# Mutating a minibinder against a putative phosphotransferase system unit

The target was a putative phosphoenolpyruvate-dependent phosphotransferase system unit from Acholeplasmataceae.

Target sequence: MKNDLISKDTIFLDLVVKTKDELFLMMSEELFKLNKIESKEAFYESLKQRESIITTGIGDGIGIPHAKDKTVYHPFVAFIKIENGIEYEALDKKKVDLVFMLAVSENSERLHLEILANLSRHLLNEGFIKRLRNSSTVEETYEVLKEIESEVNFKK

Starting binder: MSKKEEEKIKKKLMKELEKLEKLIDKYASKIKDEEEKEIVKKYVPVDIYYILDLLKNEPDVDKKKALRWVKLLRKQMEEMIKKQN

The two are predicted to dock like this:
Amino acid sequence: MKNDLISKDTIFLDLVVKTKDELFLMMSEELFKLNKIESKEAFYESLKQRESIITTGIGDGIGIPHAKDKTVYHPFVAFIKIENGIEYEALDKKKVDLVFMLAVSENSERLHLEILANLSRHLLNEGFIKRLRNSSTVEETYEVLKEIESEVNFKK
Amino acid sequence: MSKKEEEKIKKKLMKELEKLEKLIDKYASKIKDEEEKEIVKKYVPVDIYYILDLLKNEPDVDKKKALRWVKLLRKQMEEMIKKQN
Repeated sequence: MKNDLISKDTIFLDLVVKTKDELFLMMSEELFKLNKIESKEAFYESLKQRESIITTGIGDGIGIPHAKDKTVYHPFVAFIKIENGIEYEALDKKKVDLVFMLAVSENSERLHLEILANLSRHLLNEGFIKRLRNSSTVEETYEVLKEIESEVNFKK
Repeated sequence: MSKKEEEKIKKKLMKELEKLEKLIDKYASKIKDEEEKEIVKKYVPVDIYYILDLLKNEPDVDKKKALRWVKLLRKQMEEMIKKQN
């Protein structure tokens, strides 16, 4: 529970931010307060480094910002619904309102691959996205998001 | 959507993934800036290539959506390669 990939305390419904940079800054602050990361500054910079390659706004209102950083205590996926969406420079030029923020340590390369692969597989599932968009409470959202965790092979 | 339509989309997806993989390799081979090279090495083997390759064989995925995503990525990679020249 405490080290789970998905937890209720990293589900943010109805977040109000105006820009991608504000999203990264606000989430770095919140994740630091939750003791998920050792340094909010390092995490924020890692998010920006990844984003500088090519946008993580993959289309259909979905963003998958991620950081591979040594100050991440345990891998996690934070889920954020952004009220009204934000400009994200997404590949399809649409605003992003569903964000899956992935964090792993630099020493977790195989786990990083498995988490991203399982996340991306679910993001391509029409029913999964529909259920997330229709969820209105943290509890409902958590039950849907747990499907990502159940297919990730942490210990093997 | 019929079985024939699904197989046609799967074939298109596989072709687009092959094109995308080649463009990513081409882009990476032309990186001159050492900081950019290190960032790309840190993320690209995990993020773009491997995830998309893994997804091409999953029977449960929405292949029309995947095809749309891969085409968008390919177009963006083409634009990025042009800027390297």

Every structure and binding outcome below came from computation, not measurement.

## Trial 1: V61L+L72Y

Binder loop residue Val61 touched target Arg121 and Leu124, while helix 3's Leu72 touched target Leu91 and Asp92. Predicted binding was sharply reduced. Leu61 lost the arginine contact and Tyr72 kept both partners, so either larger side chain may have fitted poorly.

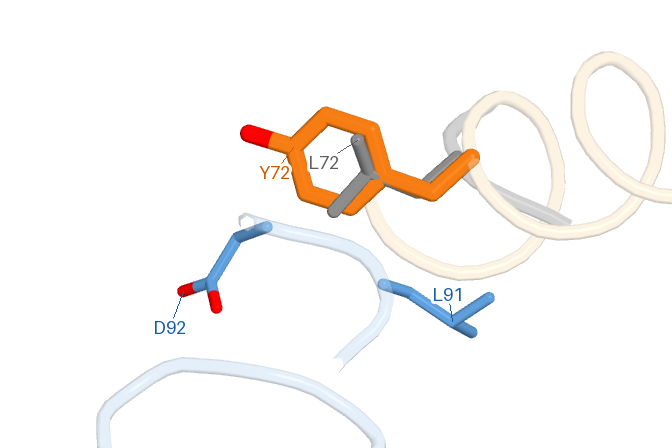
L72Y beside target Leu91 and Asp92, with the old side chain gray, the new orange and target residues blue. Dashes in these pictures mark polar contacts in a single prediction; the text counts only contacts that most of the models share.

## Trial 2: K42P+D47R+E58D+R68L

Binder Lys42, Asp47, Glu58 and Arg68 formed salt bridges with target Glu106, Arg50, Arg121 and Asp60, respectively. The variant scored far below the start and could not be placed reliably. Lost charge pairs or a proline distorting helix 2 could be responsible.

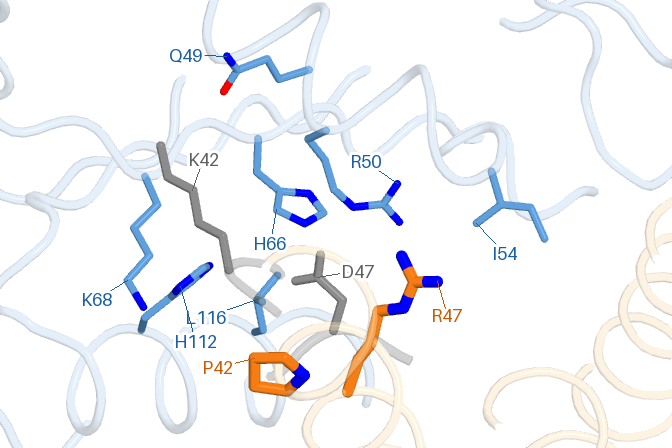
D47R and K42P overlaid on the earlier pose, near target Arg50, His66 and Lys68.

## Trial 3: D47T+L73Q

Binder Asp47 engaged target Arg50 and His66, and Leu73 rested against target Leu91. Computed binding went down. Thr47 only grazed target Ser120, and Gln73 brushed target Ile54 and Leu91, nonpolar neighbours that probably suited leucine better.

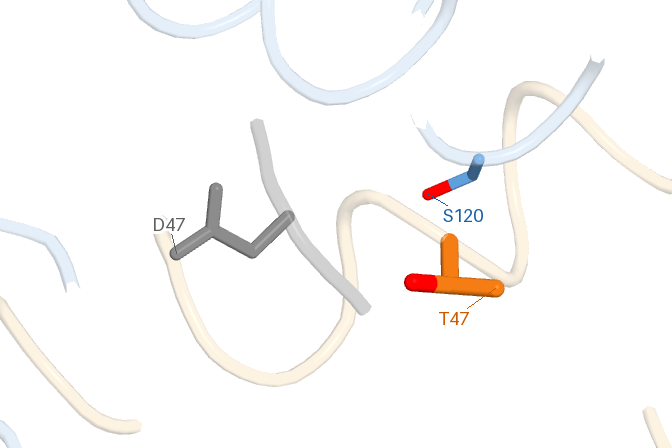
D47T near target Ser120, with the old binder overlaid on the new pose.

## Trial 4: Y43W+I48R+L73M+M77L

On helix 2, Tyr43 contacted target Arg50, Ile53, His66, Lys68 and His112. Binder Leu73 met target Leu91, while Ile48 and Met77 made little or no contact. The modelled interface deteriorated. Trp43 lay against target Ile54 and Leu91 instead, perhaps too bulky for the original site.

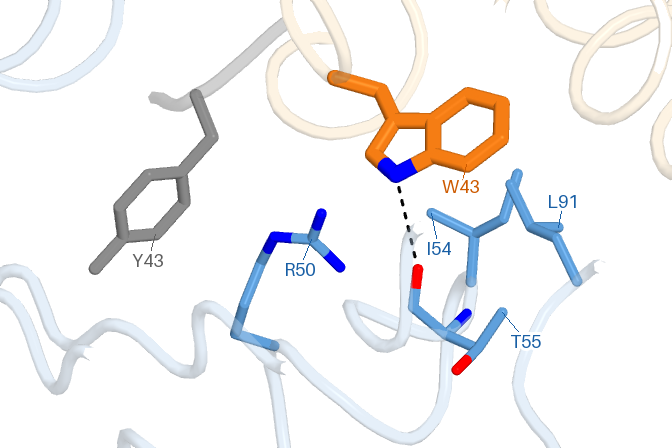
Y43W near target Arg50, Ile54 and Leu91, in the new pose.

## Trial 5: D47P+I51T

On helix 2, Asp47 paired with target Arg50 and His66, and Ile51 touched target Leu116. Predicted binding was improved, making this the running best. Neither new residue held a steady contact, but binder Tyr43 now lay against target His112, Leu113 and Leu116, and Glu38 formed a salt bridge with target Lys68. The benefit may have come indirectly, from reseating the helix.

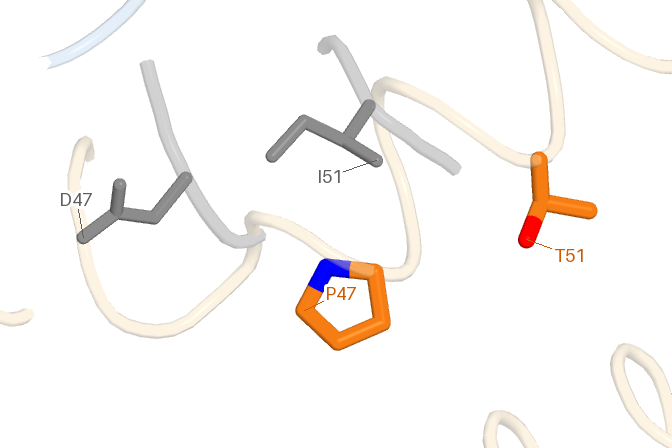
D47P and I51T in the new pose, with no target residue near enough to draw.

## Trial 6: I39L+Y43E+Y50Q+K83E

Binder Ile39 touched target Arg50 and Ile53, Tyr43 the target's His112 patch, and Tyr50 target Ala117. Lys83 had no regular partner. Computed binding fell steeply. The binder docked differently, with Glu43 near target Glu114 and Glu83 near target Lys68 and Glu109, so repulsion between acids may have contributed.

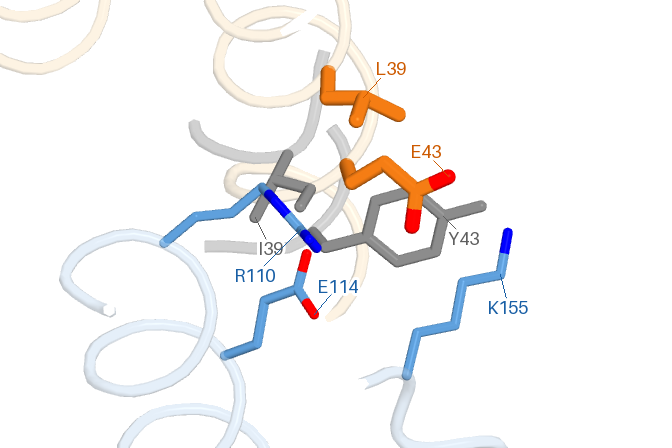
Y43E and I39L near target Arg110 and Glu114, in the new pose.

## Trial 7: V46G+Y50Q

Binder Val46 and Tyr50 touched target Leu116 and Ala117, respectively. Predicted binding was essentially unchanged, and neither mutation was kept. Gly46 lost contact and Gln50 made little, but binder Pro47 and Thr51 reached target Leu116 and Ser120, possibly compensating.

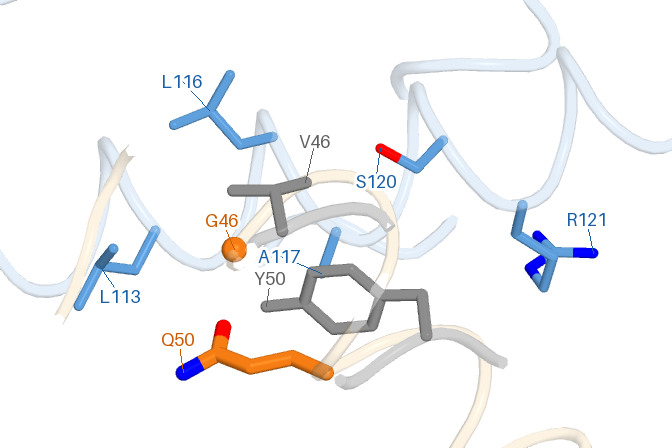
Y50Q and V46G near target Leu113, Leu116 and Ala117.

## Trial 8: E36R+V40A+D53W+M80D

Binder Glu36 and, faintly, Val40 touched target Ile53. Met80 covered target Ile54, while binder Asp53 had no stable partner. The variant scored below the running best. Arg36 gained a hydrogen bond to target Ser52, but Asp80 only skimmed the two isoleucines, probably a poor setting for a charge.

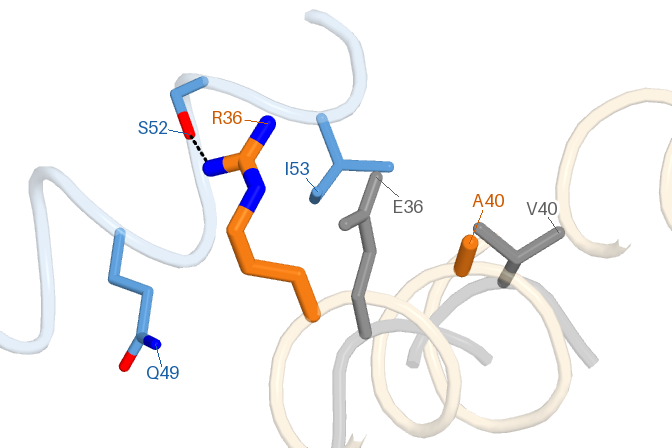
E36R and V40A near target Gln49, Ser52 and Ile53.

## Trial 9: E34K+Y43E+I48G+Y50Q

Binder Tyr43 lay on target His112, Leu113 and Leu116, and Tyr50 on target Ala117. Glu34 and Ile48 had no lasting contacts. The modelled interface improved, and all four mutations joined the running best.

Glu43 formed a salt bridge with target Arg50 and a hydrogen bond to His66, while Gln50 hydrogen-bonded to target Arg121. These polar matches plausibly helped, although no mutation was isolated. Both substitutions had also appeared in trial 6, so their value apparently depended on the accompanying mutations and pose.

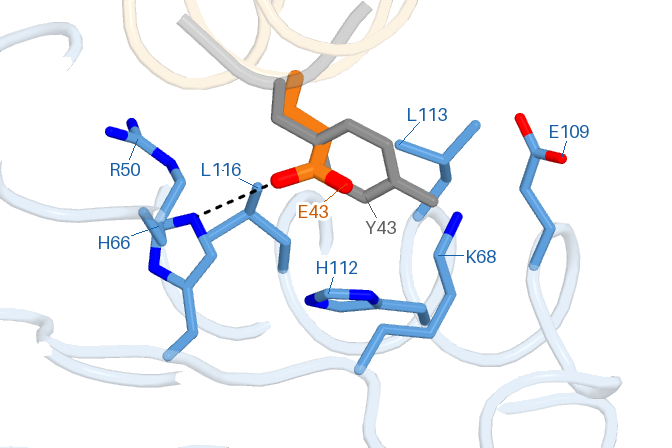
Y43E among target Arg50, His66, His112 and Leu113.

## Trial 10: E43A+D62N+R68Q+L72I

Binder Glu43 and Arg68 paired with target Arg50 and Asp60. Asp62 sat near target Glu126, and Leu72 against target Leu91 and Asp92. Predicted binding was greatly reduced, and no dependable pose emerged. Removing two salt bridges together was a likely cause.

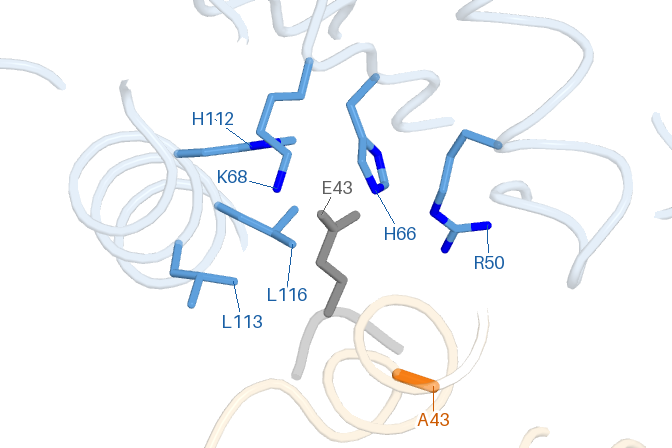
E43A overlaid on the earlier pose, near target Arg50, His66 and His112.

## Trial 11: L13I+E36R

Leu13 on helix 1 made no consistent target contact, while binder Glu36 leaned on target Ile53. The variant scored about level with the running best and was not kept. Arg36 retained that contact, suggesting that charge mattered little there.

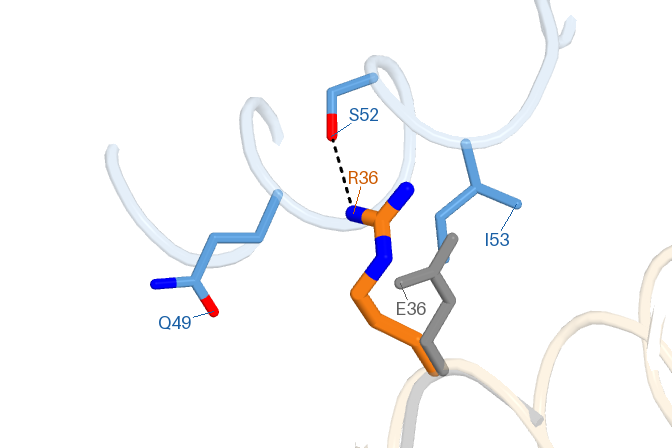
E36R beside target Gln49, Ser52 and Ile53.

## Trial 12: K42E+A66V

Binder Lys42 touched target Leu113, and Ala66 touched target Leu124. Computed binding went down. Both contacts survived, but binder Trp69 lost target Ile62. Valine may have crowded the tryptophan, or target Glu109 may have repelled the new glutamate.

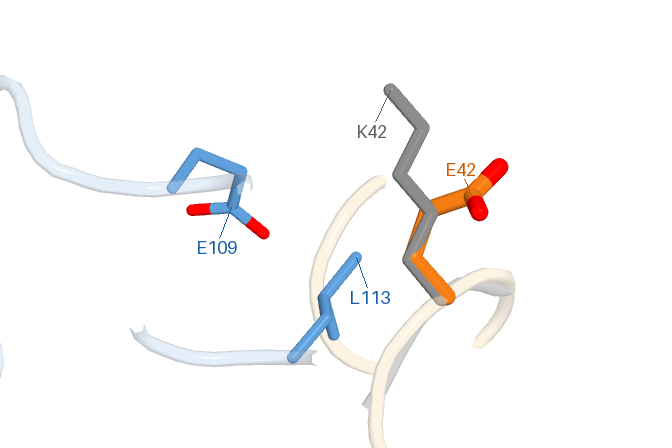
K42E near target Glu109 and Leu113.

## Trial 13: Q76K+M80L

On helix 3, Gln76 touched target Ile54 and Leu91, and Met80 shared that isoleucine. Computed binding held about steady, and the running best stayed. Lys76 kept target Leu91 and Leu80 kept target Ile54, apparently preserving enough nonpolar packing.

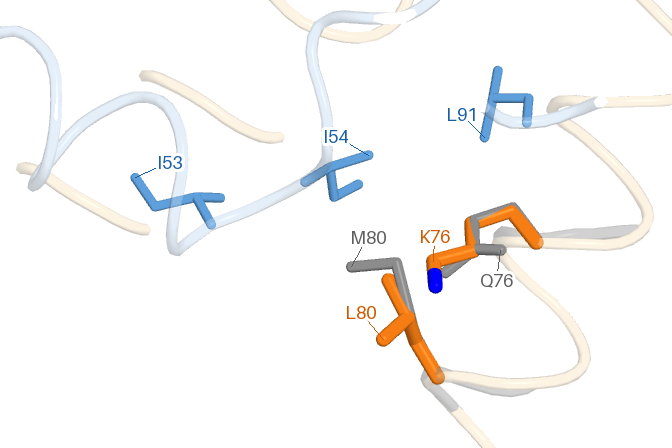
Q76K and M80L near target Ile53, Ile54 and Leu91.

## Trial 14: K65R+R68M

Binder Lys65 contacted target Asp60, Leu124 and the Leu123 backbone, while Arg68 formed a salt bridge with the same aspartate. The modelled interface deteriorated badly. Arg65 paired with target Asp60 and Glu126, and Met68 touched target Asp92, but binder Glu43 and Trp69 lost hydrogen bonds. Relocating the salt bridge may have disturbed the wider interface.

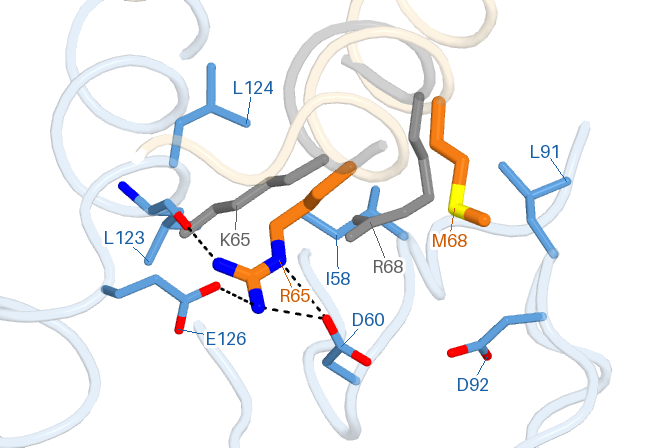
K65R and R68M near target Asp60, Asp92 and Glu126, in the new pose.

## Trial 15: L54Q+R68Y

Binder Leu54 rested on target Arg121 and Leu124, and Arg68 paired with target Asp60. Predicted binding was reduced. Gln54 lost the leucine contact, and Tyr68 hydrogen-bonded to target Asp92, probably too little to replace the lost packing and charge pair.

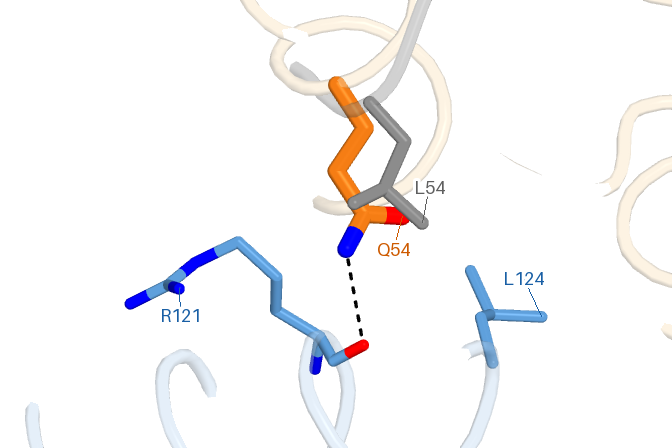
L54Q beside target Arg121 and Leu124.

## Trial 16: E43S+L54R+D62L+M80Y

Binder Glu43 engaged target Arg50 and His66, and Leu54 met target Arg121 and Leu124. Asp62 neighboured target Glu126, and Met80 covered target Ile54. The variant scored far below the running best. It adopted another pose, with Ser43 and Arg54 largely disengaged, Leu62 on target Leu124 and Tyr80 against target His112. Losing several anchors probably allowed the move.

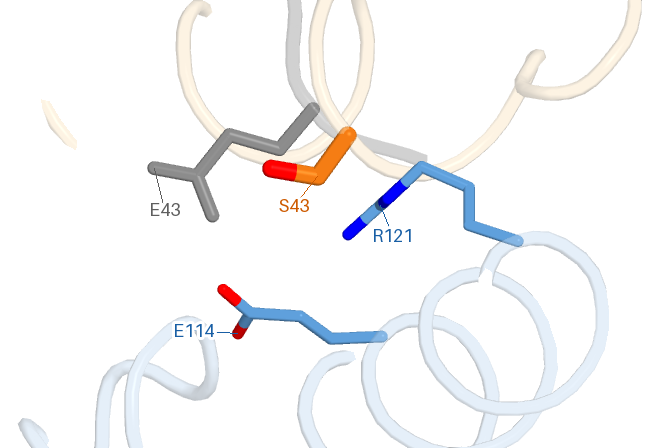
E43S near target Glu114 and Arg121, in the new pose.

## What the predictions favored

The best design came from trial 9 and carried E34K+Y43E+D47P+I48G+Y50Q+I51T. It scored above the start, with a confidently predicted interface.

Final binder: MSKKEEEKIKKKLMKELEKLEKLIDKYASKIKDKEEKEIVKKEVPVPGYQTLDLLKNEPDVDKKKALRWVKLLRKQMEEMIKKQN

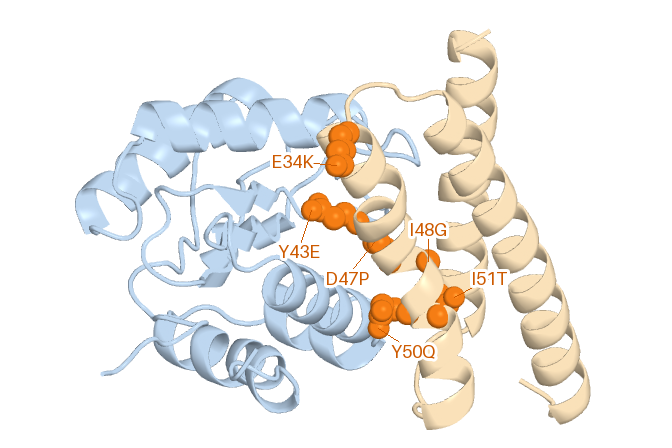
The final complex, with the target pale blue, the binder pale orange and changed side chains as orange spheres.

On binder helix 2, the predictions favored an acid at 43 facing target Arg50 and His66, and polar Gln50 and acidic Asp53 facing target Arg121. Nonpolar Ile39 and Leu54 covered target Ile53 and Leu124. Pro47 and Thr51 helped as a pair, perhaps by positioning the helix.

On helix 3, they favored Arg68 opposite target Asp60, Lys65 at the target's Leu123 backbone, and small Ala66 beside aromatic Trp69, which met target Ile58, Ile62, Leu123 and Leu124. Hydrophobic Leu72, Leu73 and Met80 covered target Leu91 and Ile54.

The changes to avoid were replacing binder Arg68, shortening Glu43, and putting polar or charged residues at 54, 73 or 80. Each accompanied reduced predicted binding, though always alongside other mutations, so the individual effects remained inferences.